Substitutions in a nanobody against a U2A'/phosphoprotein 32 family A protein

The starting design is a nanobody that sits mainly against loops of its target, a metazoan U2A'/phosphoprotein 32 family A C-terminal domain-containing protein.

Target sequence: MARITEELIRRRSEHNNLEITTLEEISLHQQDIEKIEHLDKWCRNLKILYLQSNLIPKIENVGRLKYLEYLNLALNNITKVENLSGCESLQKLDFTVNFIGDLLSVESLKVNEHLKEM

Starting nanobody: QVQLQESGGGLVQAGGSLRLSCAASGRTFSIYVMGWFRQAPGKEREFVAAIEWEDGDTKYVDSVKGRFTISRDNSKNTVYLEMNSLKPEDTAVYYCGAILKPSTVFGFLEGFDYWGQGTQVTVSS

Predicted starting complex, target first:
């Protein structure tokens, strides 16, 4: 089980000498991550975030990612679609093969006006 | 359009093993995820395992972790479920499912678009 750290971000993004605040894309695919955290503070300029194949149970701590256009959460343990209203630029969202038990929670995506397909 | 055919079910004693297969045919070049669900008498269909087709990433329900292994053979468009250390509570009809790639992806819940007919697995004590 792993947590998101600055070292993990630098290792996965090839962002060796740059401030991670300038990062626009990161892949945290298959890192045994158990919680989404820190990215909306440390990596505010993210446009593309790959988080598939982790152990994430809840969508959280992404609300300040105003420029995020693509979020991949496939093959995680998420049970509710929530907390995405702050992702004002979101165009694509993938939560294929999760545990969404509250189908009405998908209605929260109505505020994400730039989604290309639901 | 994709058609799915399961095989490999049967009767096995507790502690035994079985290997299920599910062959996909039709427009299989678009397969995104394949997986297995099961339904015991009087219960709702439940997720067992899934595999993402391109990268081979897998996901399992907790009750089968360490006992079941999902795998695929891209050349045969076939997914497998290797079931070891079988228990009577694994008795169910096992269904193969598939999700195809859309132009833009939204997947959630039991969003599997295609299903097989099912294969019976019975584990005797």
């Amino acid at each position: 089980m792993a947590r998101i750290t600055e070292e993990l971000i630098r290792r996965r993004s090839e962002h060796n000498n740059l401030e991670i605040t300038t990062l626009e894309e990161i892949s945290l695919h298959q890192q045994d991550i158990e919680k989404i955290e820190h990215l909306d503070k440390w990596c505010r300029n993210l446009k593309i975030l790959y988080l598939q194949s982790n152990l994430i149970p809840k969508i959280e701590n992404v609300g300040r990612l105003k420029y995020l256009e693509y979020l991949n959460l496939a093959l995680n343990n998420i049970t509710k679609v929530e907390n995405l209203s702050g992702c004002e630029s979101l165009q694509k969202l993938d939560f294929t093969v999760n545990f969404i038990g509250d189908l009405l929670s998908v209605e929260s995506l109505k505020v994400n006006e730039h989604l290309k397909e639901m | 359009q994709v058609q799915l055919q399961e095989s490999g079910g049967g009767l096995v004693q507790a502690g035994g093993s079985l290997r299920l297969s599910c062959a996909a045919s039709g427009r299989t070049f678009s397969i995104y995820v394949m997986g297995w669900f099961r339904q015991a008498p009087g219960k709702e269909r439940e997720f067992v395992a899934a595999i993402e087709w391109e990268d081979g990433d897998t996901k399992y329900v907790d009750s089968v972790k360490g006992r079941f292994t999902i795998s695929r053979d891209n050349s045969k468009n076939t997914v497998y479920l290797e079931m070891n250390s079988l228990k009577p509570e694994d008795t169910a009809v096992y269904y193969c499912g598939a999700i195809l790639k859309p132009s833009t992806v939204f997947g959630f819940l039991e969003g599997f678009d295609y299903w097989g007919q099912g294969t019976q697995v019975t584990v005797s004590s």

Numbering is sequential along each chain, not by an antibody scheme. In CDR1, the binder's Y32 hydrogen-bonds to target D94, while binder V33, F47 and A50 gather around target V97. In CDR2, D57 hydrogen-bonds to target H29 and S53, and K59 to target N76 and N77. From CDR3, F106 reaches target L115 and M118, and F108 meets target F95.

All structures and effects on binding here are computational judgments of a predicted interface, not measurements. Substitutions are always in the binder, and each variant is made from and compared with the baseline, the best design so far.

1. Q: In CDR2, E52 grazes target L75. In CDR3, I99 brushes target T96 and V97, and K101 has no steady partner. What follows from E to M at position 52, I to V at position 99 and K to S at position 101?

A: Predicted binding is stronger, and this becomes the baseline. M52 rests against target Q52 and L75, binder V99 settles on target T96, and S101 skims that threonine. An uncharged methionine plausibly suits the leucine better than glutamate does, though the three substitutions share the credit.

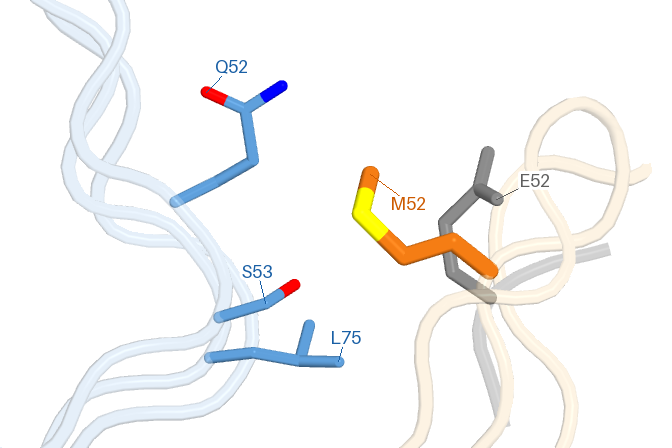
E to M at position 52 beside target Q52, S53 and L75, with the old side chain gray, the new one orange and target residues blue. The close-ups each come from a single predicted structure, whose polar contacts are dashed; some don't hold up in repeat predictions, and the text doesn't count them.

2. Q: CDR3's F108 lightly touches target F95 and I100, and E110 lies against target V97 and N98. How do F to L at position 108 and E to G at position 110 fare?

A: The pair comes out ahead in the prediction and is carried forward. L108 contacts target L103, G110 forms a backbone-to-backbone hydrogen bond with target V97, and framework F37 gains target F99. Removing the side chain at 110 may let the backbones approach, although that substitution is not isolated.

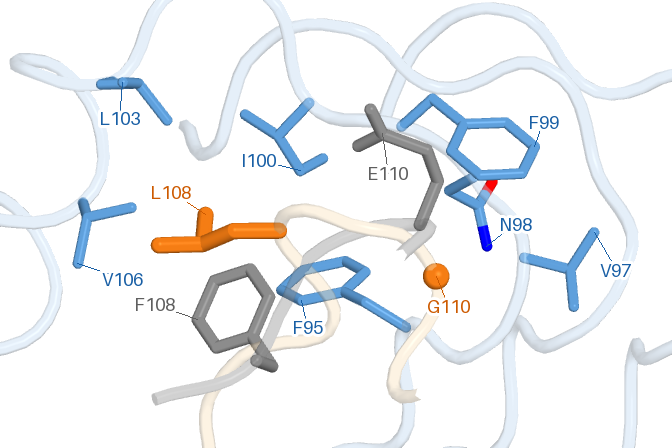
E to G at position 110 and F to L at position 108, with target F95, V97, F99 and L103 among the residues drawn.

3. Q: Binder F106 now leans on target V106 and L109, and L108 on target L103. What about F to A at position 106 with L to Y at position 108?

A: Predicted affinity is higher, making this the baseline. A106 contacts target F95 and bonds backbone to backbone with target I100, while Y108 only grazes target F99. Binder S103 gains a backbone bond with target F95, and P102 meets target D94. CDR3 appears to reseat itself, perhaps trading bulky contacts for closer backbone pairing.

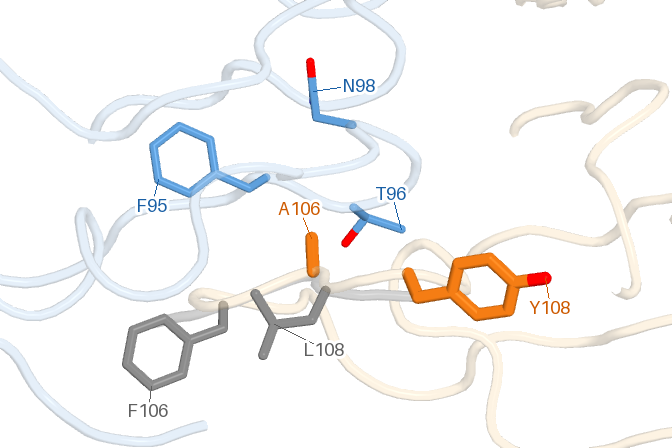
F to A at position 106 and L to Y at position 108 near target F95, T96 and N98, with the old binder laid onto the new pose.

4. Q: Y32 hydrogen-bonds to target N72 and D94 and covers T96, while D57 bonds to target H29 and S53. What comes of Y to R at position 32 and D to Y at position 57?

A: Predicted binding is much weaker. R32 forms a salt bridge with target D94, but Y57 keeps only a contact with target Q30, and binder S103 loses its backbone pairing with target F95 and T96. One charge pair apparently cannot repay those losses.

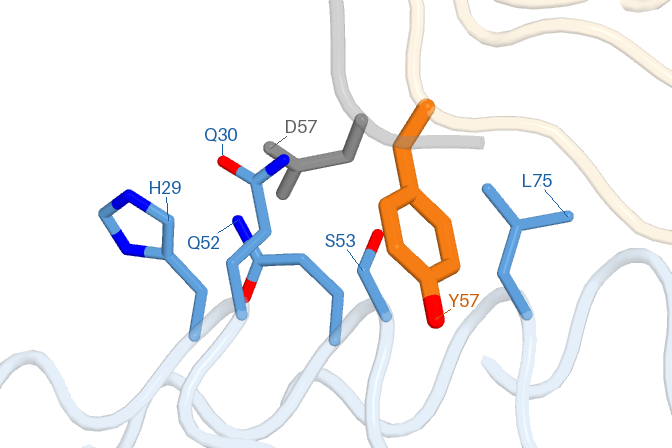
D to Y at position 57 amid target H29, Q30, Q52, S53 and L75.

5. Q: In CDR3, S103 pairs through its backbone with target F95 and T96, as G110 does with target V97. Where do S to H at position 103 and G to Y at position 110 lead?

A: The variant falls far behind in the prediction. Y110 keeps its bond and adds contacts with target V97, N98 and F99, but H103 retains just one bond, to target T96. Binder F37 loses target F99, and A50 loses target V97. The larger side chains may push the surfaces apart.

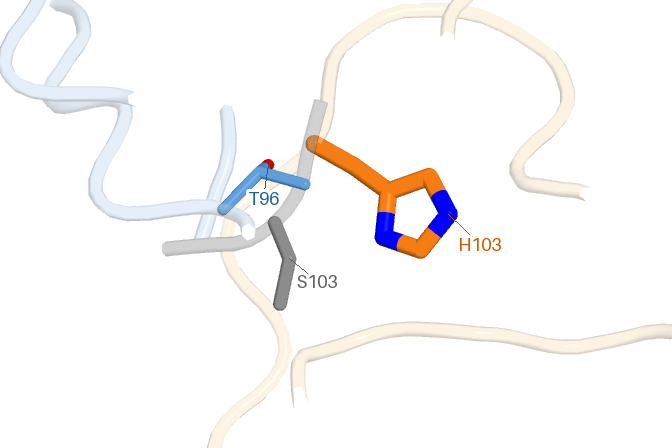
S to H at position 103 beside target T96.

6. Q: M52 rests on target Q52 and L75. What does M to F at position 52 do alone?

A: It is predicted to be strongly deleterious. F52 keeps both partners and adds target A74, yet binder T104 and A106 lose hydrogen bonds to the target backbone. The rigid ring probably shifts the binder where flexible methionine adapts.

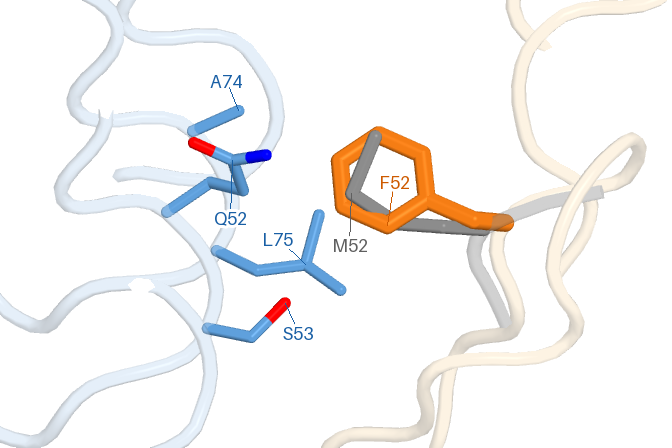
M to F at position 52 with target Q52, S53, A74 and L75.

7. Q: Y32 bonds to target N72 and D94 and lies over T96. What is the effect of Y to G at position 32?

A: Predicted affinity is far lower, and no reliable pose emerges, so new contacts cannot be read. Glycine offers neither hydroxyl nor ring, suggesting that the tyrosine anchors the interface or supports CDR1's shape.

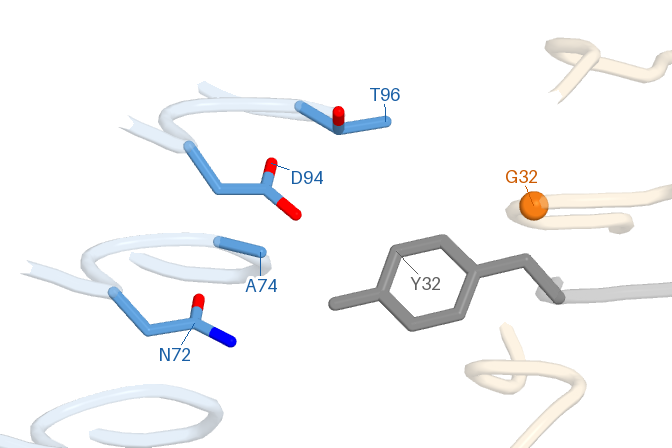
Y to G at position 32, shown with target N72, A74, D94 and T96.

8. Q: CDR3's V105 skims target I100, and G110 bonds to target V97. How does the design take V to I at position 105 and G to S at position 110?

A: Predicted binding weakens sharply. I105 reaches target L115, but S110 has no steady contact, and binder F37 and A50 again lose their partners. Even a small side chain at 110 may disturb this arrangement, though the isoleucine could contribute.

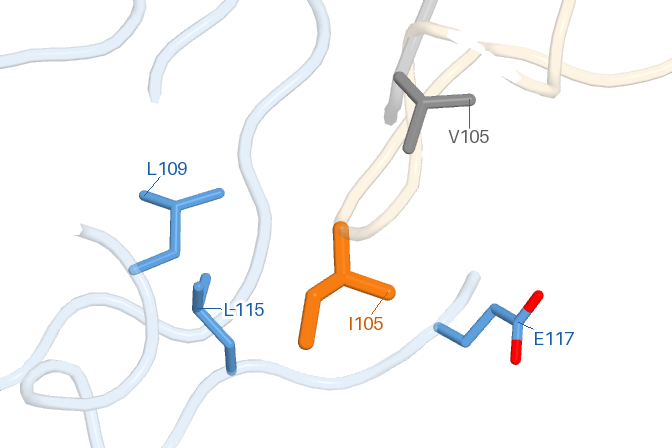
V to I at position 105 near target L109, L115 and E117, with the old binder laid onto the new pose.

9. Q: In CDR3, S101 brushes target T96 and F112 presses on target V97. What happens with S to R at position 101 and F to H at position 112?

A: Together they are predicted to be highly deleterious. Neither new residue holds a contact, and binder A50 and K59 stop packing against target V97. That valine likely prefers phenylalanine's nonpolar ring to histidine, but the arginine may also matter.

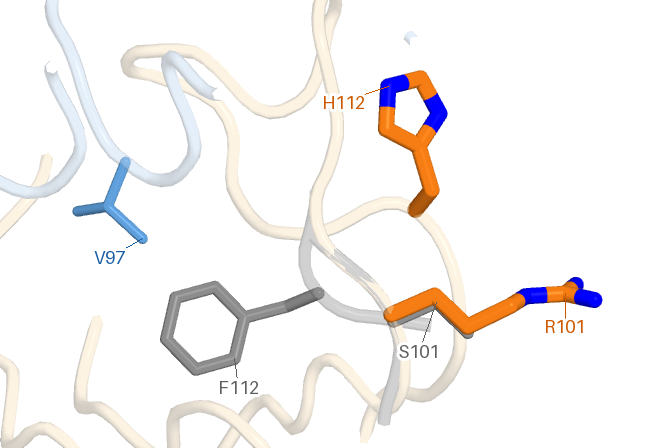
S to R at position 101 and F to H at position 112 with target V97.

10. Q: M52 contacts target Q52 and L75, Y108 grazes target F99, and G110 bonds to target V97. What of M to L at position 52, Y to F at position 108 and G to E at position 110?

A: Predicted affinity drops steeply. L52 keeps methionine's partners, F108 has none, and E110 merely brushes target N98 and I100. Framework F37 and F47 both leave target F99, perhaps because glutamate disrupts the close approach at 110.

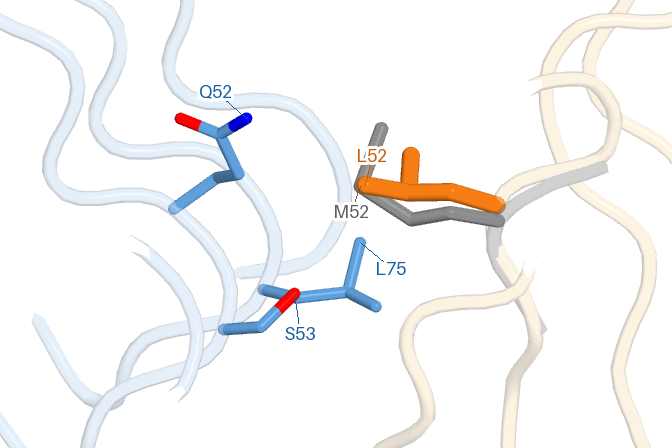
M to L at position 52 against target Q52, S53 and L75.

11. Q: CDR2's A50 sits on target V97, while CDR3's S101 and L109 lightly touch target T96 and F99, respectively. What results from A to S at position 50, S to L at position 101 and L to G at position 109?

A: This variant lands far behind in the prediction, without a trustworthy pose. A hydroxyl beside the valine or a looser CDR3 could be responsible, but there are no contacts to decide the matter.

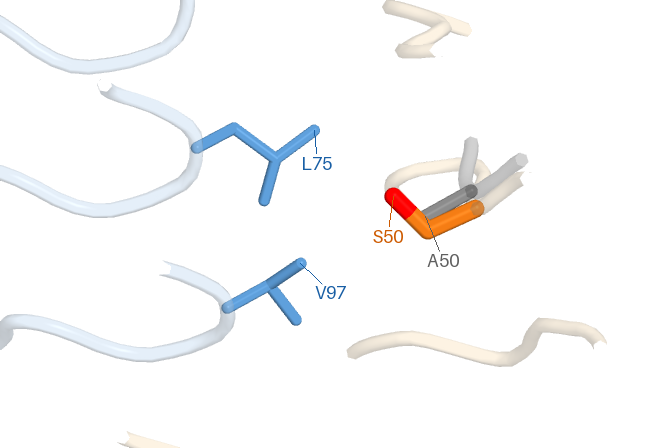
A to S at position 50, shown with target L75 and V97.

12. Q: With M52 on target Q52 and L75, and G110 bonded to target V97, how do M to L at position 52 and G to E at position 110 behave when Y108 stays?

A: Predicted binding is again much weaker, so the loss does not require a substitution at 108. L52 keeps its partners, E110 has no steady contact, and both framework phenylalanines leave target F99. Suspicion falls on 110, without clearing the leucine.

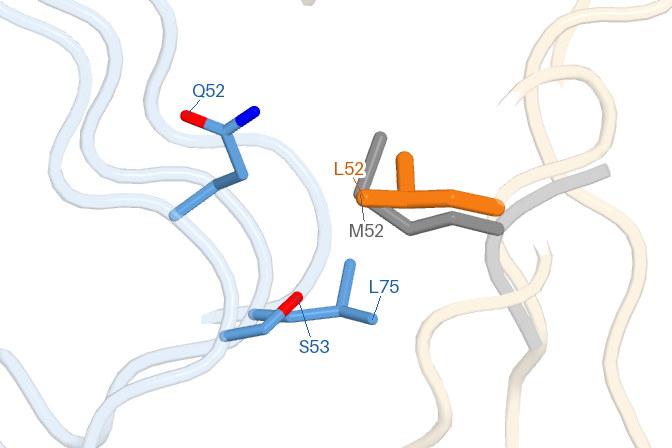
M to L at position 52 next to target Q52, S53 and L75.

13. Q: CDR3's T104 hydrogen-bonds to the backbone of target L93, and G110 to that of V97. What do T to Q at position 104 and G to R at position 110 bring?

A: They bring far lower predicted affinity. Neither new residue engages the target steadily, and binder F37 and A50 lose their partners. Long side chains seem poorly suited to these short-range backbone bonds.

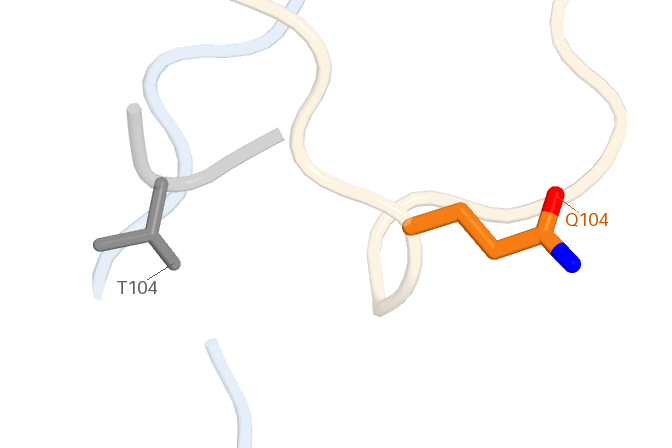
T to Q at position 104, with the old binder laid onto the new pose and no target residue close enough to draw.

14. Q: P102 rests on target D94, and A106 contacts target F95 and bonds to I100. How about P to G at position 102 with A to F at position 106?

A: The pair is predicted to be deleterious, though less severely than the preceding variant. F106 reaches target V106 and M118, but G102 loses contact and binder S103 loses its backbone pairing. Added flexibility, added bulk or both may unseat CDR3.

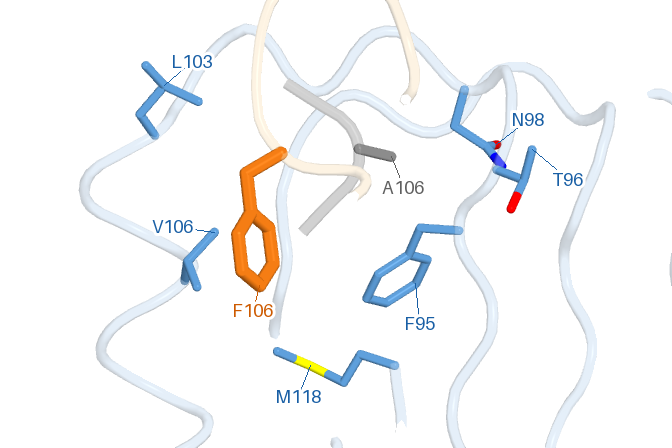
A to F at position 106, with target F95, V106 and M118 among the residues drawn.

15. Q: D57 hydrogen-bonds to target H29 and S53 and contacts Q30. What does D to L at position 57 do alone?

A: It is predicted to be beneficial and becomes the baseline. L57 nestles against target H29, Q30, Q52 and S53, and binder T58 gains a backbone hydrogen bond to target S53, although Y32 loses its bond to target N72. These polar residues also present carbon surfaces, which leucine may cover without the cost of stripping water from a charge.

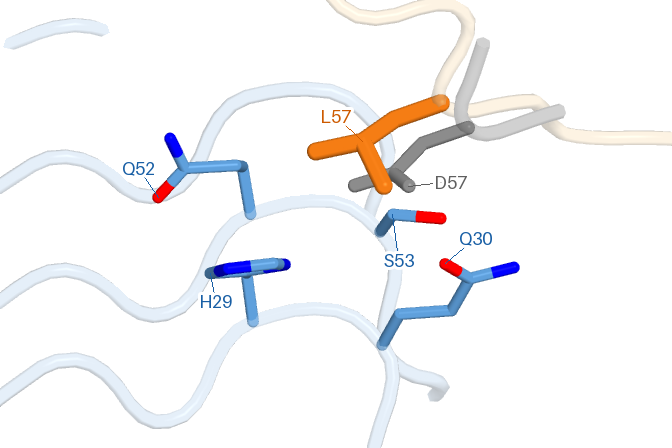
D to L at position 57 among target H29, Q30, Q52 and S53.

16. Q: L57 contacts target H29, Q30, Q52 and S53, and P102 touches target D94 and M118. What follows L to H at position 57 and P to F at position 102?

A: Predicted binding is substantially weaker. H57 keeps only target Q30 and S53, F102 has no steady partner, and binder T58 and K59 lose their bonds to target S53 and V97. A poorer fit at 57 and the loss of proline's constraint are both plausible causes.

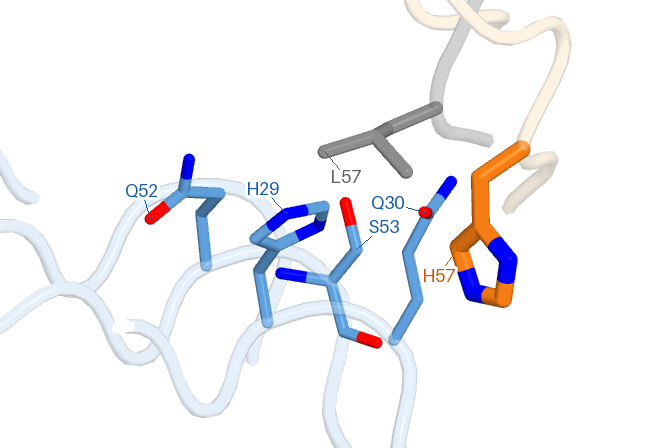
L to H at position 57 beside target H29, Q30, Q52 and S53.

The best design is variant 15, which carries M52, L57, V99, S101, A106, Y108 and G110. It has a confidently modelled interface and comes out far ahead of the start in the prediction.

Final nanobody: QVQLQESGGGLVQAGGSLRLSCAASGRTFSIYVMGWFRQAPGKEREFVAAIMWEDGLTKYVDSVKGRFTISRDNSKNTVYLEMNSLKPEDTAVYYCGAVLSPSTVAGYLGGFDYWGQGTQVTVSS

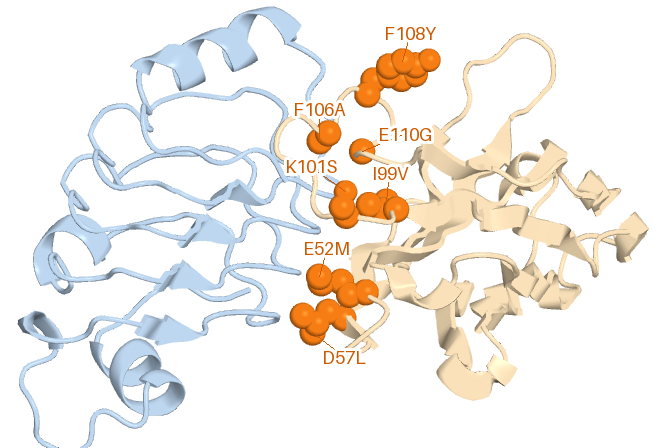
The final complex, with the target pale blue, the binder pale orange and side chains that differ from the start as orange spheres.

What does this target want? The predictions favor nonpolar cover for its V97 and F99, supplied by binder F37, F47, A50 and F112, and close backbone pairing along its stretch from F95 to I100. CDR3 achieves that pairing through S103, G107 and G110, alongside a small A106, a constrained P102, and T104 bonded to target L93. The evidence for these CDR3 preferences comes from combined substitutions.

Single substitutions speak more clearly: the predictions favor tyrosine over glycine at binder position 32, facing target D94, flexible methionine over phenylalanine at 52, and leucine over aspartate at 57. Binder K59 supplies hydrogen bonds to target N76, N77 and V97. The predictions argue against side chains at 110, rings at 52 or 57, and extra bulk or a new salt bridge that comes at the expense of backbone pairing.